The target, a DUF1617 family protein: MRMKNEEVQHFANFLMTFELKGRESRMRTRFVKLLAERIELVGEEHKELLRQFARFNENGEPIVVEIQGQKAYDVPDRAAFNKEYFLLLNEDFVIEENEERKEMLLFIKDVILNCDKTFKGREALEYDRWCDIIEEIKYE

The starting design, a 70-residue minibinder: SPDLYLFVRTFTVTSPSGKEYTFDFQYFSDDDFDPDDDADLLDKGLFVFDGDASDEALEAFLLLIERLLR

Predicted starting complex, target first:
Amino acid sequence: MRMKNEEVQHFANFLMTFELKGRESRMRTRFVKLLAERIELVGEEHKELLRQFARFNENGEPIVVEIQGQKAYDVPDRAAFNKEYFLLLNEDFVIEENEERKEMLLFIKDVILNCDKTFKGREALEYDRWCDIIEEIKYE
Amino acid sequence: SPDLYLFVRTFTVTSPSGKEYTFDFQYFSDDDFDPDDDADLLDKGLFVFDGDASDEALEAFLLLIERLLR
Repeated sequence: MRMKNEEVQHFANFLMTFELKGRESRMRTRFVKLLAERIELVGEEHKELLRQFARFNENGEPIVVEIQGQKAYDVPDRAAFNKEYFLLLNEDFVIEENEERKEMLLFIKDVILNCDKTFKGREALEYDRWCDIIEEIKYE
Repeated sequence: SPDLYLFVRTFTVTSPSGKEYTFDFQYFSDDDFDPDDDADLLDKGLFVFDGDASDEALEAFLLLIERLLR
């Protein structure tokens, strides 16, 4: 199964909204841990981009400025940084469909396709996207 | 967009063992946004893990996500 790096956290957030118990909750948590490992990897690559483009103080910490009460990094060449960051976000994350993961992945497919949740607006579009991703899950 | 800022917001979570974990949430926006809606925050950006890949850090992260979804 395949998704973009920018989708991984949103998919994890969606899966955490399911009210599950026992083994089903543990299978969902096991899958969400795979997503979180990717989030961590993307986070490390993001830190490398910050080291390359952002301004740092004498303590090696990124300089933070306030813009309308919110904190932002001080990035002189925002256009170049944003381009590299969006390239990172648009990279594919592939979860291998091996025998070890079979029961977990088939459960994730089932819980999403057969869920009783109602969706409106942007949530409905996101749900359609999650369905597209898990429809790639195929075991012989 | 060349005119977007990268905003950062820091969250702290205490694990069941009593250890504190810090997660930076980062999002792109122009300078004309409304920062006060926590429910929409998760749709705007990504968390950056701060250098610890332990199972406990992952559990703390999942606790943070659950808190923010409420």

The site is mostly helical. It includes the target's Q9 to M16, a stretch from K33 to L50, and a patch around R78, F81 and Y85. Beside these lies an exposed target strand, where K71 and Y73 pair with the binder's first strand through backbone hydrogen bonds.

Every structure and outcome here is an in silico prediction, with binding judged from a modelled interface and never measured. Each trial mutates the template, meaning the best binder so far, and is compared with it.

## Trial 1: positions 7, 40 and 45

Problem: Binder F7 packs on target I67, Q70 and A72, D40 has no steady contact, and G45 grazes target Q9 and H10. Is predicted binding increased, decreased or unchanged by F7Y+D40Y+G45D?

Solution: Decreased. The variant has no reliable pose, so the starting design remains the template. The added hydroxyl at 7 or the loss of a flexible loop glycine could be responsible.

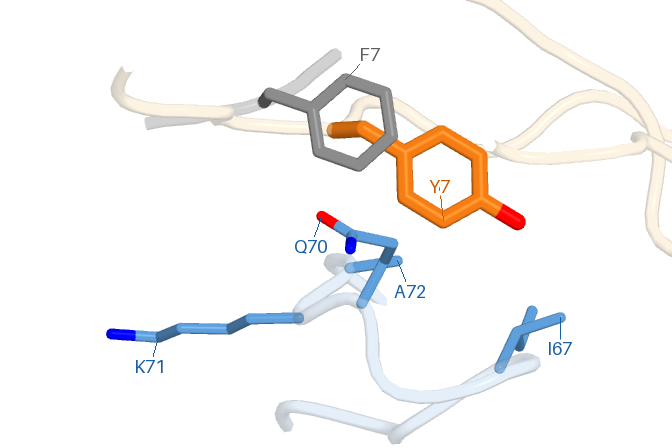
F7Y beside target I67, Q70, K71 and A72, with the old side chain gray, the new one orange and target residues blue. In every panel, a dashed line is a polar contact in that particular model; the discussion ignores those that don't recur across predictions.

## Trial 2: position 4

Problem: L4, in the binder's first strand, hydrogen-bonds through its backbone to target R78. Is L4W likely to make the binder stickier?

Solution: No, likely less sticky. The model cannot place this variant with confidence. Tryptophan may be too bulky to let the strand settle against the target.

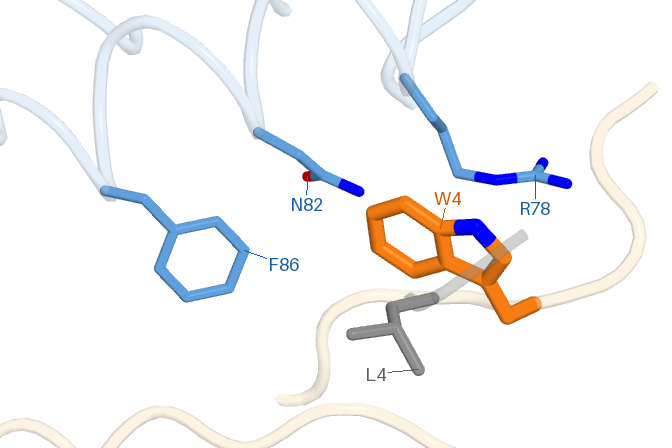
L4W, laid onto the template's pose, near target R78, N82 and F86.

## Trial 3: positions 5 and 28

Problem: Binder Y5 rests on target I67 and R78, and second-strand F28 on target F81, N82, Y85 and F86. Does Y5Q+F28L do anything to predicted binding?

Solution: Not really, it's neutral, and the template stays. Q5 keeps the same partners, while L28 loses only F81. Neither ring seems essential here.

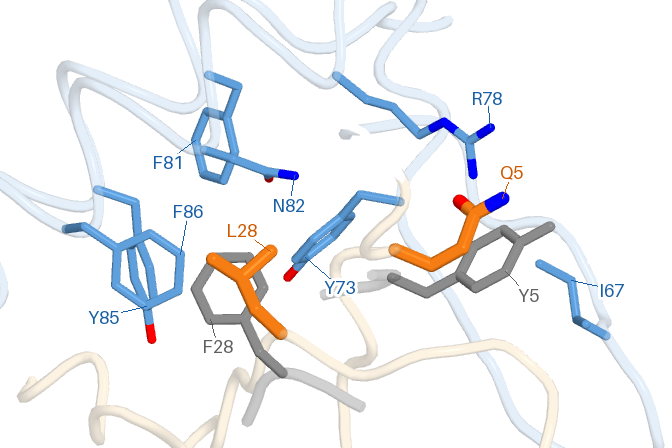
F28L and Y5Q with target I67, R78, F81, N82, Y85 and F86.

## Trial 4: positions 49, 65 and 69

Problem: F49, in the binder's third strand, packs on target E40 and makes a backbone hydrogen bond to target K47. I65 and L69, in its second helix, touch target N13. Is F49M+I65W+L69K predicted to lose affinity?

Solution: Yes, predicted affinity is lost, along with any trustworthy pose. Removing a ring, adding bulk and introducing a charge could each disturb packing, and their effects cannot be separated.

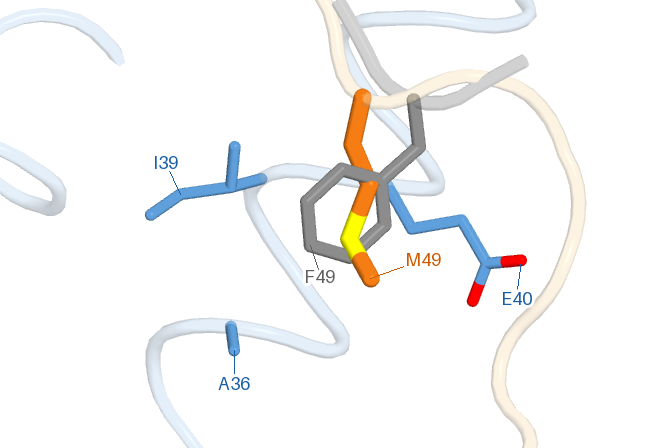
F49M, laid onto the template's pose, near target A36, I39 and E40.

## Trial 5: positions 4, 6 and 8

Problem: Binder L4 bonds to target R78. L6 and V8 pair with the target's strand, L6 packing on target Y73 and F81, and V8 on target K71 and Y73. What does L4I+L6I+V8E do to the modelled strength of the complex?

Solution: Weakens it, leaving no dependable pose. V8E is a plausible culprit because it puts a charge where a strand-favoring hydrophobe packed, but it is not tested alone.

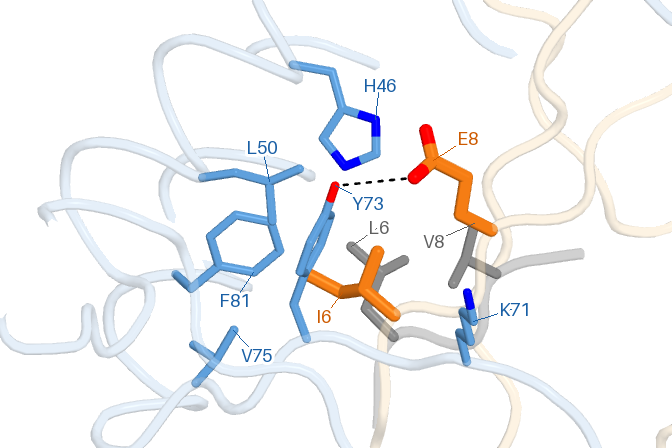
L6I and V8E among target H46, L50, K71, Y73, V75 and F81.

## Trial 6: positions 5 and 31

Problem: Binder Y5 lies against target I67 and R78, and the loop backbone at D31 bonds to target Q68. How does Y5E+D31Y affect predicted binding strength?

Solution: It is essentially unaffected, so neither mutation is kept. E5 retains the packing and adds a salt bridge to R78. Y31 finds no steady partner, and binder L6 loses its pairing with target Y73, so gains and losses may cancel.

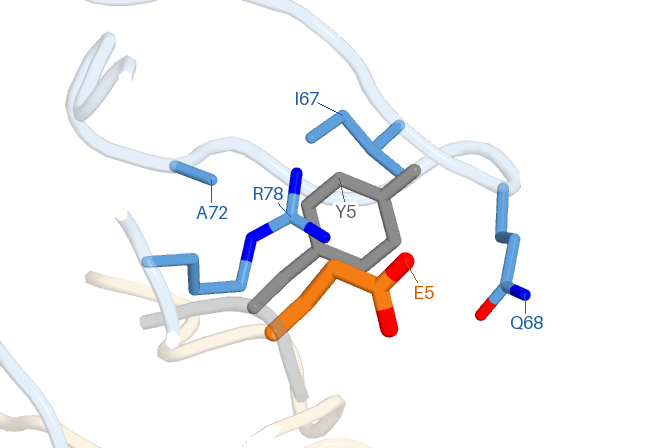
Y5E with target I67, Q68, A72 and R78.

## Trial 7: position 43

Problem: D43, in the binder's first helix, forms a salt bridge with target R122 but sits near the negative target E126. Classify the predicted effect of D43L on binding as increased, decreased or unchanged.

Solution: Unchanged, and the template stands. L43 only brushes target H10, R122 and E126. Giving up an attraction and a repulsion together probably comes out even.

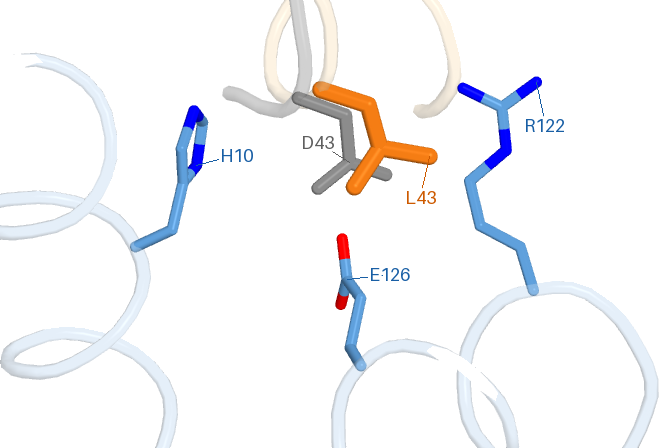
D43L near target H10, R122 and E126.

## Trial 8: positions 1, 61 and 62

Problem: The backbone of binder S1 bonds to target N82. In the second helix, F61 grazes target Q9 and I39, and L62 packs on target M16. Is S1N+F61D+L62F likely to make the binder stickier?

Solution: No, likely less sticky, with no convincing pose. Aspartate may suit this hydrophobic helix face poorly, or a ring at 62 may crowd it.

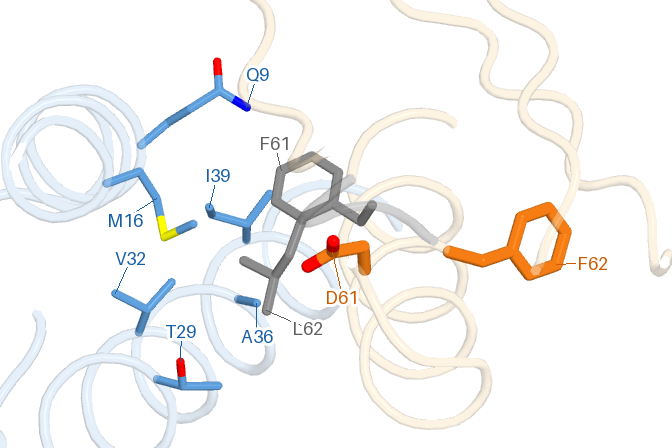
F61D and L62F, laid onto the template's pose, near target Q9, M16, V32, A36 and I39.

## Trial 9: position 26

Problem: Q26, in the binder's second strand, both packs on and hydrogen-bonds to target H46 and Y73. Does Q26F do anything to predicted binding?

Solution: Yes, it strengthens it, and this variant becomes the template. F26 gives up the hydrogen bonds but still packs on H46 and Y73. A flat, nonpolar ring probably fits these aromatic neighbors better than a flexible amide does.

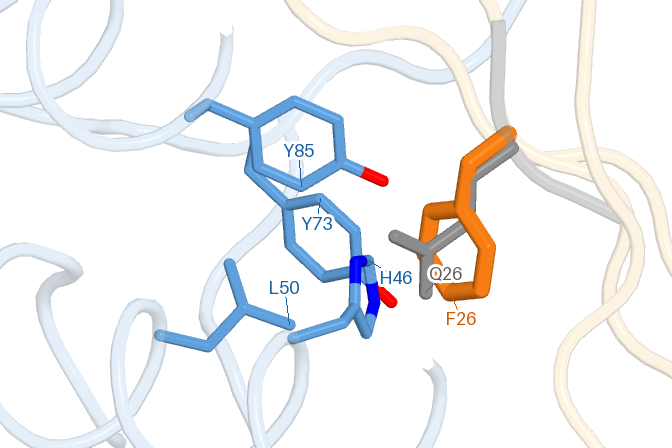
Q26F among target H46, L50, Y73 and Y85.

## Trial 10: positions 2, 6 and 62

Problem: Binder P2 lightly touches target R78, A79 and N82. L6 pairs with target Y73 and packs on target F81, while L62 meets target M16. Is P2D+L6I+L62I predicted to lose affinity?

Solution: No, it gains predicted affinity, and all three mutations join the template. The D2 backbone bonds to R78, I6 adds packing on target L50 and V75, and I62 adds target V32 and K33. Binder D3 also gains a salt bridge to target R55. Broader packing may explain the gain, though the credit belongs to the set. L6I evidently need not be harmful, despite trial 5.

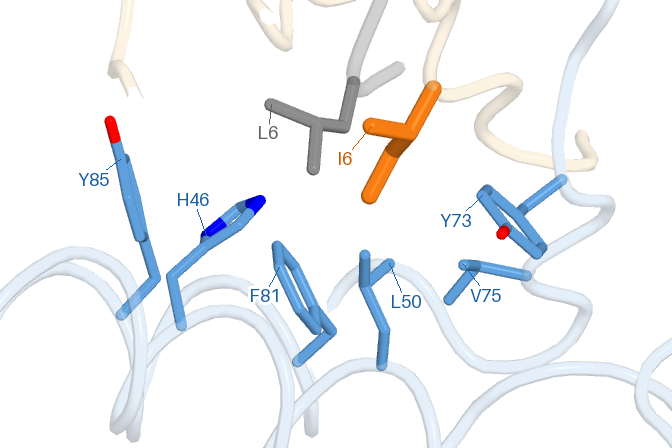
L6I among target H46, L50, Y73, V75, F81 and Y85.

## Trial 11: position 42

Problem: L42, in the binder's first helix, packs on target N13 and bonds to it through the backbone. What does L42A do to the modelled strength of the complex?

Solution: Weakens it greatly, so L42 stays. A42 barely reaches target Q9, H10 and N13, and binder D43 loses a hydrogen bond to H10. Even the backbone bond to N13 goes, suggesting that leucine holds this helix in position.

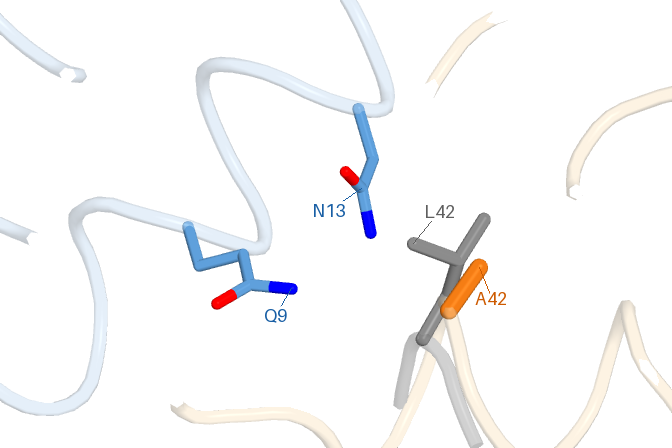
L42A beside target Q9 and N13.

## Trial 12: positions 2, 7 and 43

Problem: Binder D2 bonds to target R78, and F7 covers target I67, Q70 and A72. D43 bonds to target H10 and forms a salt bridge with target R122, close to target E126. What is the impact of D2T+F7R+D43N on predicted binding strength?

Solution: It falls sharply. T2 has no steady contact, R7 keeps only Q70, and N43 bonds to target H10 and N13 but loses the salt bridge. Since removing that charge was neutral on an earlier template, suspicion falls more on positions 2 and 7.

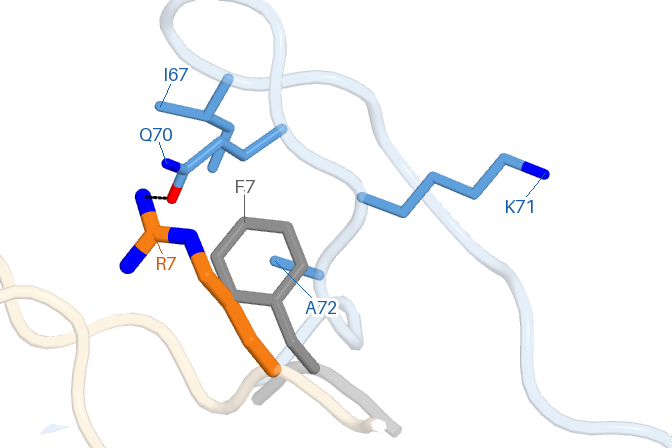
F7R beside target I67, Q70, K71 and A72.

## Trial 13: positions 7 and 51

Problem: Binder F7 sits on target I67, Q70 and A72, while loop residue G51 skims target E40. Is predicted binding increased, decreased or unchanged by F7A+G51Y?

Solution: Decreased by a large margin, with no reliable pose. Alanine cannot cover the surface a ring does, and tyrosine may strain a loop that used glycine. Either could be the cause.

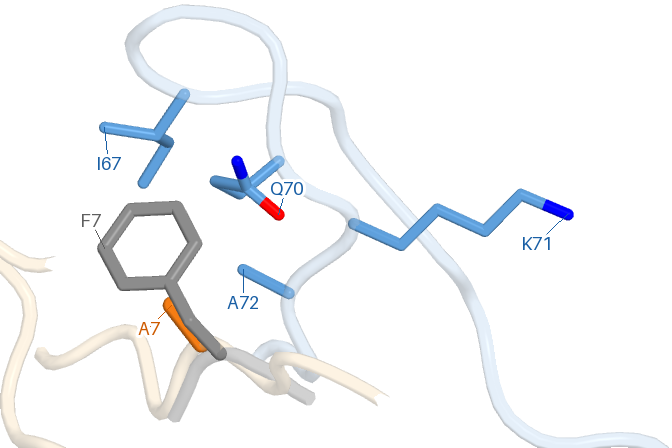
F7A beside target I67, Q70, K71 and A72.

## Trial 14: positions 46 and 48

Problem: In the binder's third strand, L46 packs on target V42, H46 and Y85, and V48 on target G43. Is L46I+V48S likely to make the binder stickier?

Solution: Yes, likely stickier, and the pair enters the template. I46 keeps H46 and Y85 but leaves V42. S48 touches target G43 and K47, and binder F26 now reaches K47 too. The smaller serine may let the sheet seat better, although contacts are also lost elsewhere and neither mutation is isolated.

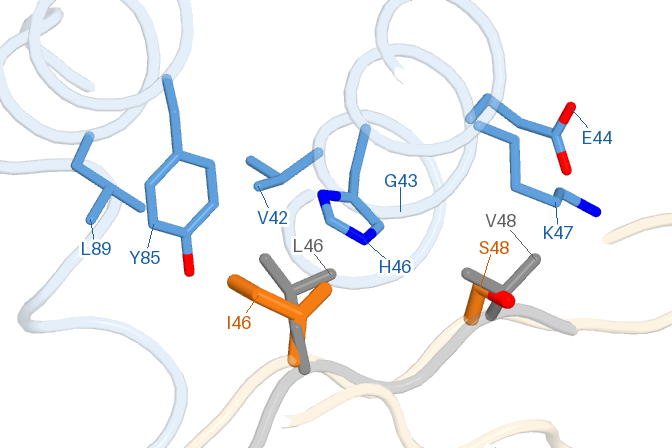
L46I and V48S with target V42, G43, H46, K47 and Y85.

## Trial 15: position 3

Problem: Binder D3 forms a salt bridge with target R55, packs along target D74 to P76, and bonds through its backbone to target R78. It shares a negative charge with nearby D74. Does D3S do anything to predicted binding?

Solution: Not really, and D3 stays. S3 keeps the R78 bond and hydrogen-bonds to D74. Turning that repulsion into a bond probably offsets the lost salt bridge and packing.

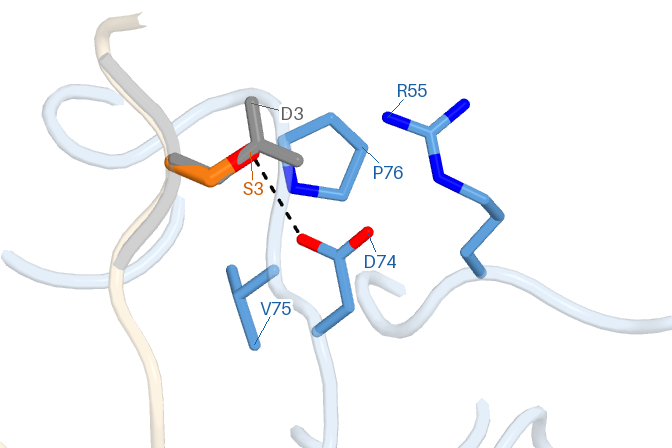
D3S near target R55, D74, V75 and P76.

## Trial 16: positions 3 and 52

Problem: Binder D3 again sits between target R55 and D74, while loop residue D52 has no steady partner. Is D3S+D52E predicted to lose affinity?

Solution: No, predicted affinity is preserved, and the template is unchanged. S3 behaves as before and E52 finds no partner either. Binder D2 and D30 lose bonds to target R78 at no evident cost.

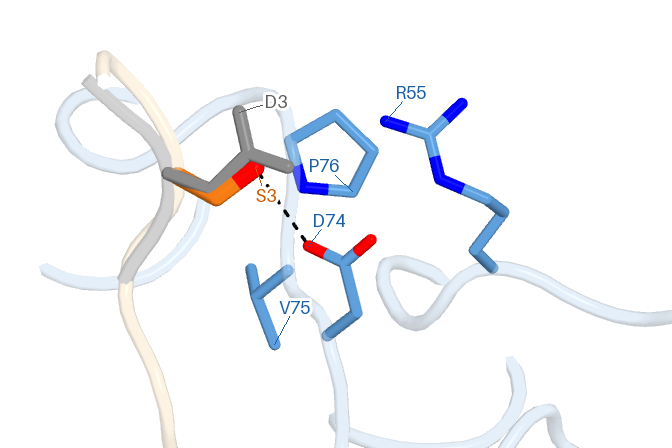
D3S, from the double mutant, near target R55, D74, V75 and P76.

## Trial 17: positions 42 and 49

Problem: Binder L42 packs on and bonds to target N13. F49 lies against target E40, its backbone bonded to target K47. What does L42V+F49Y do to the modelled strength of the complex?

Solution: Weakens it greatly, and no confident pose emerges. A shorter side chain at 42 fits the lesson of L42A, though the new hydroxyl at 49 may also contribute.

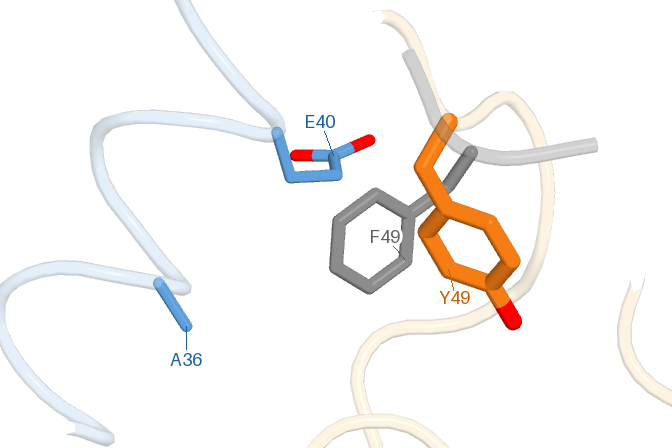
F49Y, laid onto the template's pose, near target A36 and E40.

## What this target wants

The best design comes from trial 14 and carries P2D+L6I+Q26F+L46I+V48S+L62I. It is predicted to bind far better than the start, with a confidently modelled interface.

Its sequence: SDDLYIFVRTFTVTSPSGKEYTFDFFYFSDDDFDPDDDADLLDKGIFSFDGDASDEALEAFILLIERLLR

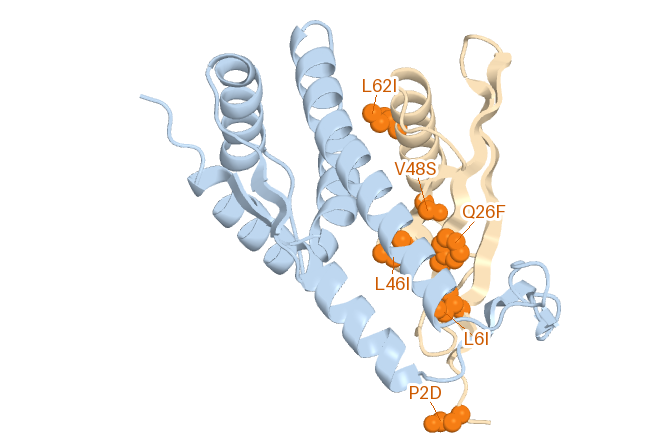
The final complex, with the target pale blue, the binder pale orange and the side chains that differ from the start as orange spheres.

The predictions favor a binder whose L4, I6 and V8 pair backbone to backbone with target V75, Y73 and K71, with modest hydrophobic side chains along that edge. The clearest single mutations argue for phenylalanine at binder 26, against target H46 and Y73, and leucine at binder 42, against target N13.

With less certainty, they favor aspartate at binder 2 near target R78, isoleucine at 6, 46 and 62, and serine at 48, all of which arrive in groups. Binder F7, on target I67, Q70 and A72, and F49, on target E40, look worth keeping: every variant replacing either does worse, though always alongside other mutations.

Binder positions 3, 5, 28, 31, 43 and 52 tolerate the changes tried, and the salt bridges at 3 and 43, each beside a like charge, seem individually dispensable. The predictions disfavor tryptophan at 4 and a shorter side chain at 42. More tentatively, they discourage charges at hydrophobic positions such as 7, 8 and 61, and replacing the loop glycines at 45 and 51.